User: The target is a DUF6894 domain-containing protein from Sphingomonadales.

Target sequence: MPRYYFNVCCDRFEATDVVGEYCRDRTAAHQEALRAARAIVRKQLSAEELPQRGWIEVEDERHRTILRVPLRSVAY

Starting binder: PPSFKAKSFRVKPKDLLNSSSSVARILQILASIFTAFVKEAEEERREDSFELRARIVFEDDDTLVIYIVAA

In silico complex, binder last:
């Protein structure tokens, strides 16, 4: 089961996931990134800058970015 | 307890990180992600009662390491 890393990126900070999470495949990792993005947006009910200018980066075991999930894509 | 209940993030702020409110904001964002992962993790139908504990360690002038643990 591959390990994926879920980083939080925006213009104000970059948070790199050190531990990572095991996911069955890339599709599962994409679903986890969507869940993380929704959790952030749900907590940011006001028009905060993070949802407009932030994203989740998913990295594979080699730390290569394979997906980006803009937070604004799950806002609304 | 499963290891997925512990996360750490290496944070590099892009602005001056010198206010307590800025650090608290980063913690809230990361805690939201961690809570989502813990609740979505399939370790059976456990009770939804837990607390998050966070520890912040400054590694150098521009890097924080934030450890989050579910209890």
């Amino acid at each position: 089961m591959p390990r994926y890393y879920f980083n939080v990126c925006c213009d104000r900070f970059e948070a790199t996931d050190v531990v990572g999470e095991y996911c069955r495949d890339r599709t599962a990792a994409h679903q986890e990134a969507l869940r993380a993005a929704r959790a952030i947006v749900r907590k940011q009910l006001s028009a905060e800058e993070l949802p407009q200018r932030g994203w989740i980066e998913v990295e594979d075991e080699r730390h290569r970015t394979i997906l980006r999930v803009p937070l604004r894509s799950v806002a609304y | 307890p499963p290891s997925f209940k512990a996360k750490s993030f290496r944070v590099k702020p892009k602005d001056l990180l010198n206010s307590s409110s800025s650090v608290a904001r980063i913690l809230q964002i990361l805690a939201s992600i961690f809570t989502a992962f813990v609740k979505e993790a399939e370790e059976e139908r456990r009770e939804d009662s837990f607390e998050l504990r966070a520890r912040i360690v400054f590694e150098d002038d521009d890097t924080l390491v934030i450890y989050i643990v579910a209890a």

Model: All structures and binding effects here come from computation, not measurement.

User: Step 1 is K to P at position 14. This binder loop lysine lies against target D11 through E14 and hydrogen-bonds to the backbones of C10 and R12. Does the substitution improve complementarity?

Model: No, predicted binding worsens sharply, so the starting design remains the parent. No reliable pose emerges. Proline lacks both lysine's long side chain and a backbone NH, and either loss could matter.

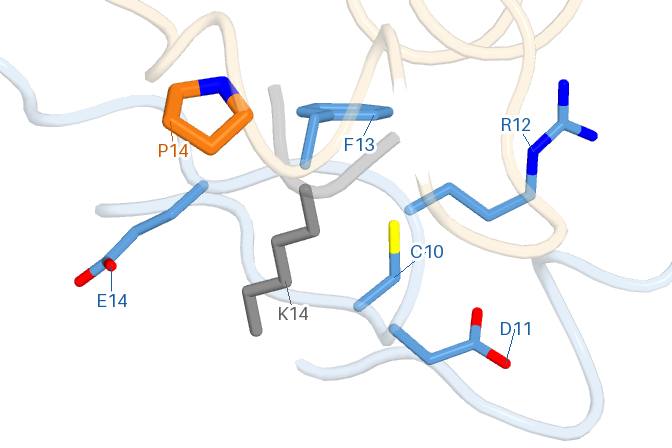
K to P at position 14, overlaid on the parent's pose, with the old side chain gray, the new one orange and target C10 through E14 blue. Throughout, dashed lines are the polar contacts of just the one model drawn; a bond that most other predictions lack is treated as absent in the text.

User: Step 2 is S to R at position 8, where the binder's first strand pairs with the backbone of target V18. Does it strengthen the hold?

Model: No, modelled binding gets weaker. The variant cannot be placed with confidence, though a long, charged side chain may disturb the pairing.

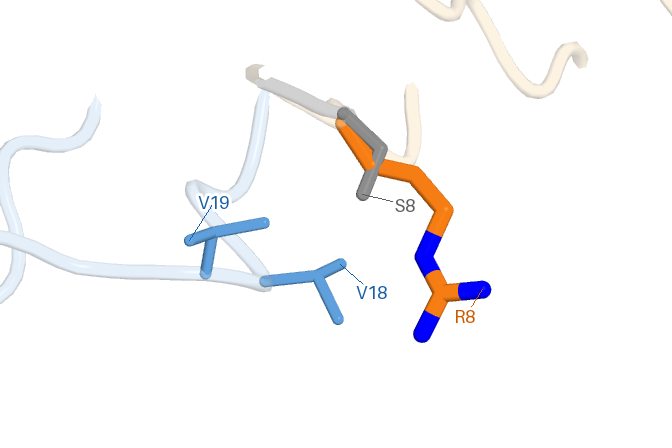
S to R at position 8, beside target V18 and V19.

User: Step 3 combines R to Y at position 10 with K to P at position 14. Binder R10 pairs with target T16 through the backbone, and K14 holds the target's C10 to E14 turn. How would you classify the effect?

Model: Predicted binding is greatly decreased, with no dependable pose. Proline alone is already very damaging, so this says little about tyrosine.

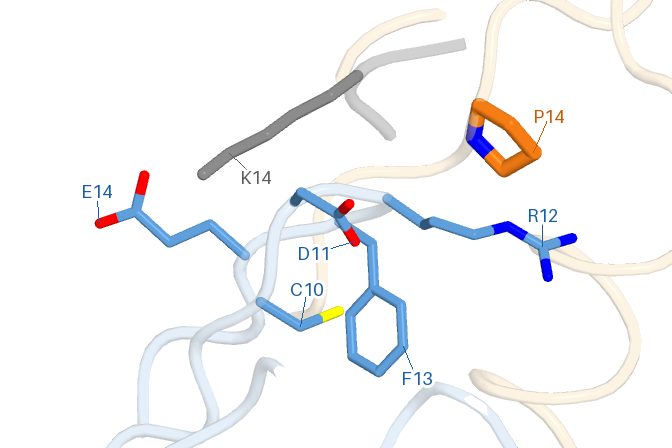
K to P at position 14, overlaid on the parent's pose near target C10 through E14.

User: Step 4 pairs S to R at position 8, opposite target V18, with K to E at position 14, at that same turn. Is binding enhanced?

Model: No, it is predicted to be greatly diminished, and the pose is uncertain. Glutamate might be repelled by target D11 and E14, but the arginine also hurts by itself.

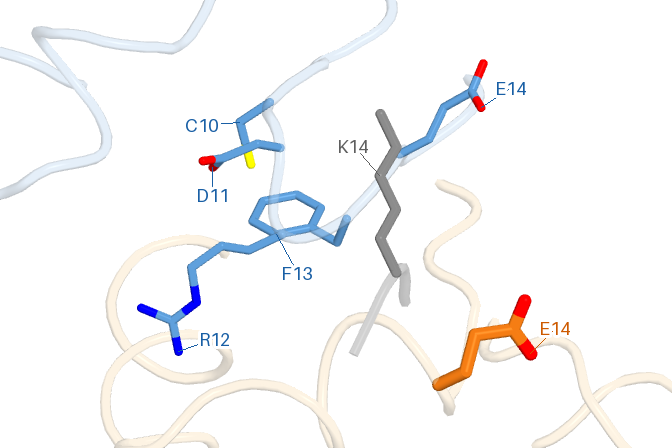
K to E at position 14, superimposed on the parent's pose beside target C10 through E14.

User: Step 5 is K to Q at position 14 alone, again at the turn. Does it make a weaker binder?

Model: Yes, far weaker in the prediction, with no trustworthy pose. Glutamine keeps the backbone NH, which suggests that lysine's charge or reach matters near these acidic target residues.

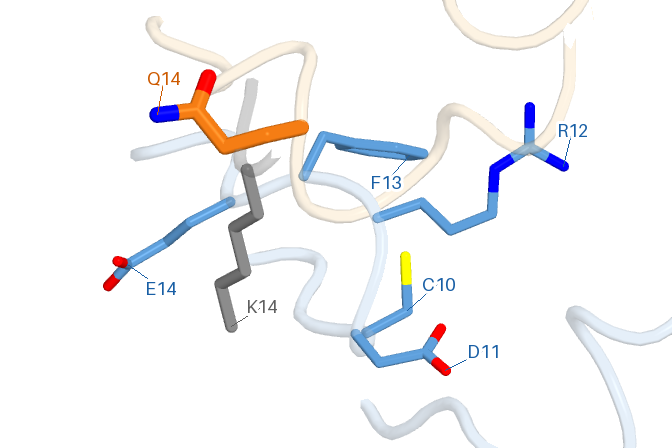
K to Q at position 14, laid onto the parent's pose with target C10 through E14.

User: Step 6 makes P to V at position 13 and F to Y at position 37. The proline grazes target R12 and F13, while the phenylalanine rests on target F6, E21, E32 and A36. Tighter, looser or the same?

Model: About the same, as computed, so the parent stays. Valine grazes the same residues, tyrosine keeps only target E21, and binder K14 loses several contacts. The phenylalanine's packing may be dispensable.

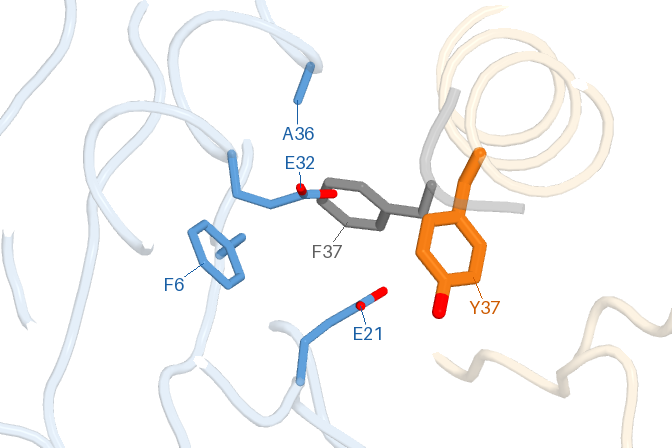
F to Y at position 37, with target F6, E21, E32 and A36.

User: Step 7 makes K to H at position 7 and I to W at position 33. The lysine forms salt bridges with target D17 and E21, and the isoleucine touches target V8, A36 and I40. Does complementarity improve?

Model: No, predicted binding is essentially unchanged, and neither is kept. Histidine hydrogen-bonds to target D17 and touches V19 through E21, while tryptophan meets target F6, A36 and I40. New packing may offset the lost salt bridges.

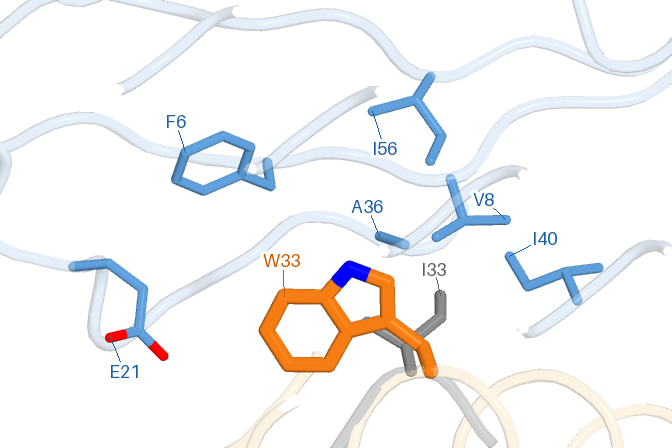
I to W at position 33, near target F6, V8, A36 and I40.

User: Step 8 is I to N at position 29, where the binder's helix sits against target F13, I40 and L50. Does it strengthen the hold?

Model: No, modelled binding gets much weaker, with no clear pose. This greasy patch probably offers a polar amide no hydrogen bonds to replace those with water.

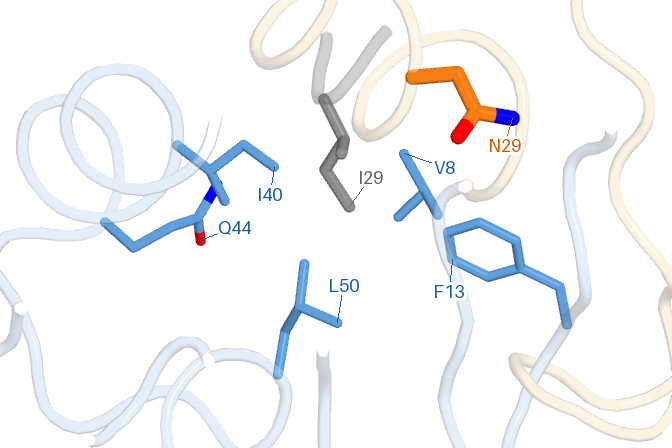
I to N at position 29, overlaid on the parent's pose near target F13, I40 and L50.

User: Step 9 is I to V at position 29, on the same patch. Is binding increased, decreased or unchanged?

Model: Roughly unchanged in the prediction, so isoleucine stays. Valine still reaches target F13, I40 and L50, suggesting that hydrophobic character matters more than exact size.

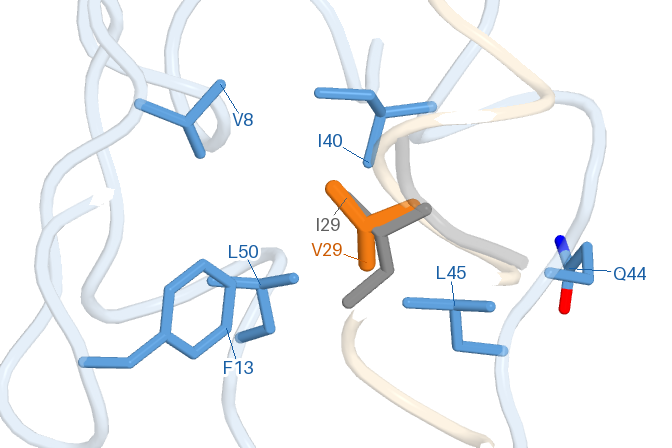
I to V at position 29, facing target F13, I40 and L50.

User: Step 10 combines S to V at position 8, opposite target V18, with I to W at position 29, on that patch. Is binding enhanced?

Model: No, computed binding is essentially unaltered, and the parent stands. Valine keeps the backbone pairing and touches target V18 and V19. Tryptophan spreads over target V8, C10, F13, I40, P51 and L71, so the patch appears to have room for a large ring.

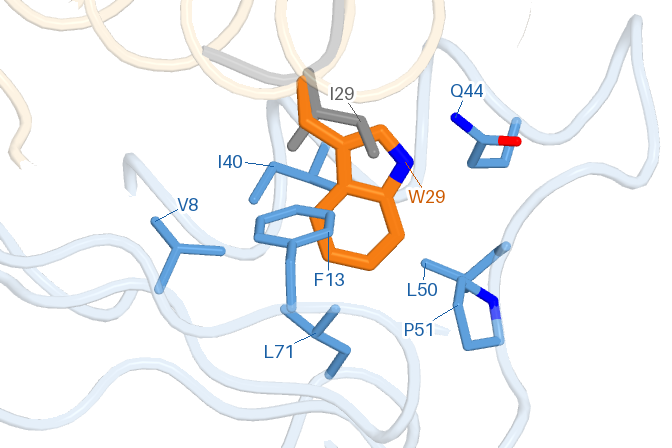
I to W at position 29, among target V8, F13, I40, P51 and L71.

User: Step 11 is L to V at position 30, a helix residue that only brushes target V8 and A15. Is this a weaker binder?

Model: Yes, it is predicted to be weaker, with an uncertain pose. Such light contacts don't explain the loss, though beta-branched valine may suit the helix less well.

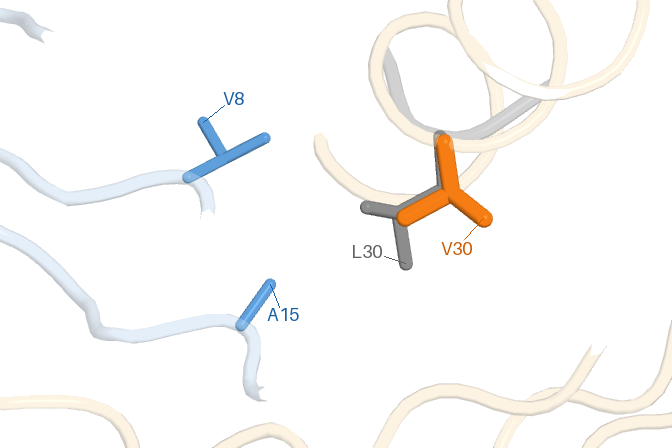
L to V at position 30, near target V8 and A15.

User: Step 12 makes F to T at position 37 and A to K at position 41. The phenylalanine touches target F6, E21, E32 and A36, and the alanine has no lasting target contact. What is the verdict?

Model: Far tighter, by prediction, and this becomes the parent. Neither new residue contacts the target steadily. Binder L30 now rests on target V8, and binder I33 gains a backbone hydrogen bond to target R35. Meanwhile binder I29 loses target I40, and binder E40 loses target R35. The helix may settle differently, but neither substitution can be credited alone.

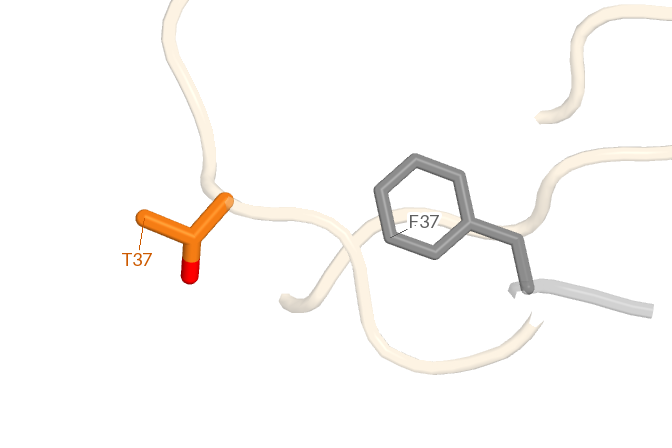
F to T at position 37, with the old binder laid onto the new pose and no target residue near enough to draw.

User: Step 13 makes R to Y at position 10, which pairs with target T16, and E to G at position 40, now without steady target contact. Does complementarity improve?

Model: No, predicted binding worsens greatly, and no convincing pose remains. Glycine might loosen the binder's second strand, or arginine's charge might suit the acidic target strand. The two effects can't be separated.

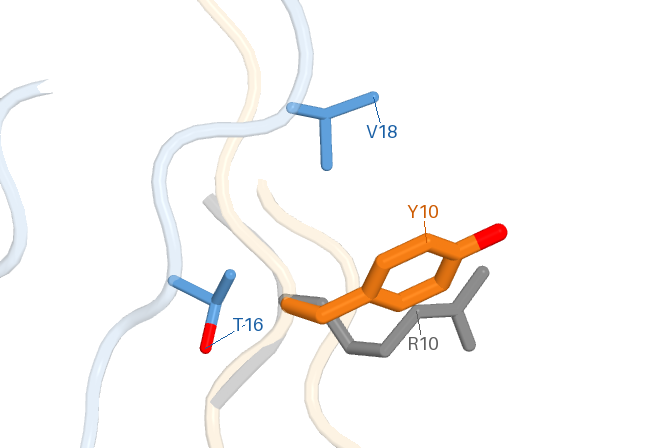
R to Y at position 10, beside target T16 and V18.

User: Step 14 is S to D at position 22, a helix residue with no stable target contact. Does it strengthen the hold?

Model: Yes, it strengthens modelled binding and is carried forward. Aspartate makes no steady contact either, so contacts don't explain the gain. It might stabilize the early part of the helix.

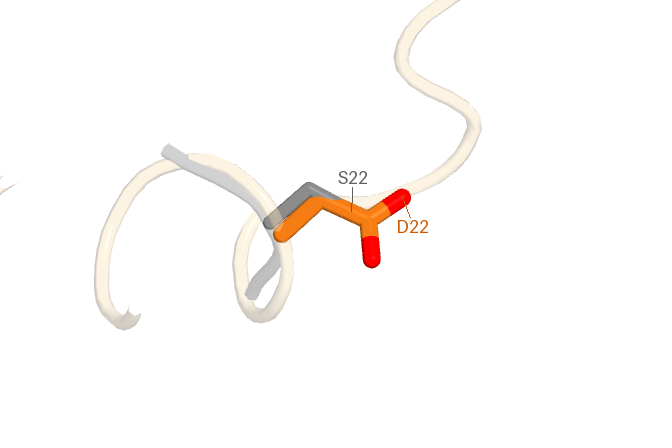
S to D at position 22, with no target residue close enough to show.

User: Step 15 is D to Y at position 15, where the parent's loop forms a salt bridge with target R12. How would you classify it?

Model: Predicted binding is greatly decreased. Tyrosine lies against target R12 but cannot pair with its charge. Binder F9, I33 and F34 also lose contacts with target V8, R35 and K43, respectively, so the bridge may help seat the whole binder.

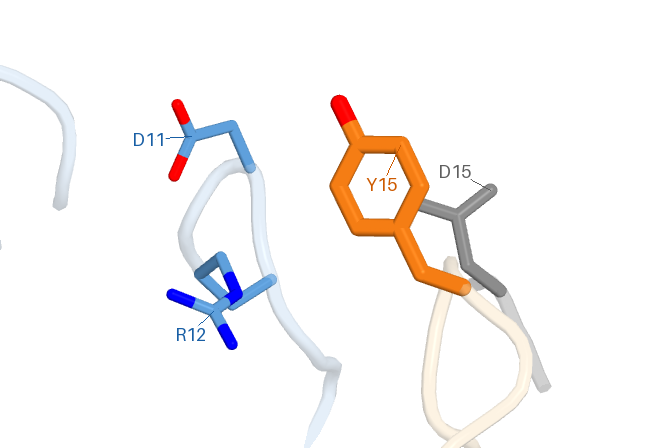
D to Y at position 15, beside target D11 and R12.

User: Step 16 combines I to A at position 33 with E to G at position 40. The isoleucine touches target A36 and I40 and hydrogen-bonds to R35, while the glutamate has no steady target partner. Is binding enhanced?

Model: No, computed binding is greatly diminished. Alanine keeps only target I40, and glycine skims target R35. Binder F9 and F34 lose contacts, though binder I29 and T37 gain some. Lost hydrophobic bulk is a plausible cause, but glycine may contribute.

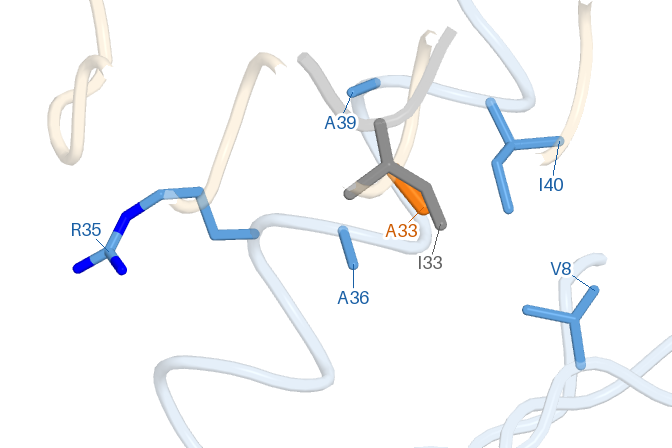
I to A at position 33, near target R35, A36 and I40.

User: Step 17 is S to F at position 3, a loop residue with no regular target contact. Does it make a weaker binder?

Model: No, predicted binding is about unchanged, and the parent stays. Phenylalanine finds no steady contact either, probably because it lies outside the interface.

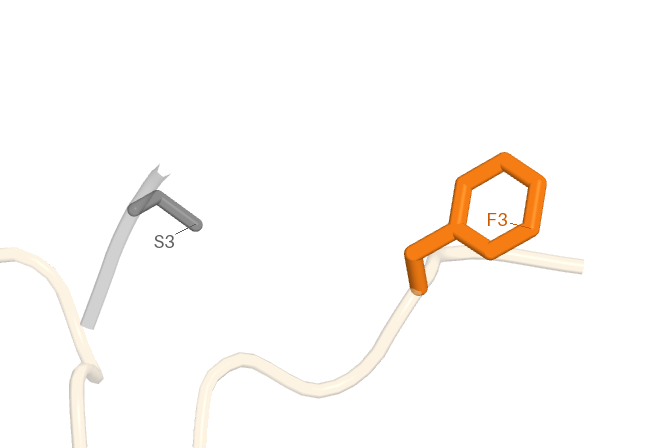
S to F at position 3, with the old binder laid onto the new pose and no target residue within drawing range.

User: Which design is best overall, and what does this target want?

Model: The best carries S to D at position 22, F to T at position 37 and A to K at position 41. It has a confidently modelled interface and is predicted to bind far better than the start.

Final binder: PPSFKAKSFRVKPKDLLNSSSDVARILQILASIFTATVKEKEEERREDSFELRARIVFEDDDTLVIYIVAA

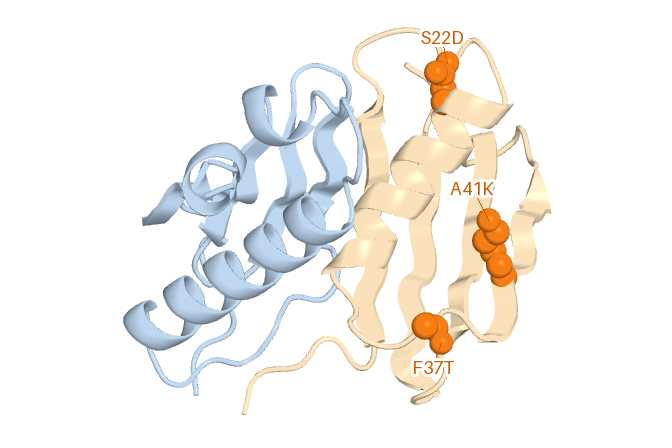
The final complex, with the target pale blue, the binder pale orange and the changed side chains as orange spheres.

The predictions favor a binder strand whose positions 8, 10 and 12 pair with the backbones of target V18, T16 and E14. Charged binder residues flank it: K7 meets target D17 and E21, K14 holds the target's turn, and D15 bridges to target R12.

On the binder's helix, R25 pairs with target E48, and the predictions favor hydrophobic side chains facing target V8, F13, A36, I40 and L50. Position 29 tolerates a range of sizes, position 30 prefers leucine to valine, and position 33 probably needs bulk. Outside the steady contacts, they favor binder D22, and T37 together with K41.

They disfavor replacing binder K14, or placing arginine at 8, tyrosine at 15 or asparagine at 29. Tyrosine at 10, alanine at 33 and glycine at 40 are suspect, but appear only alongside other substitutions.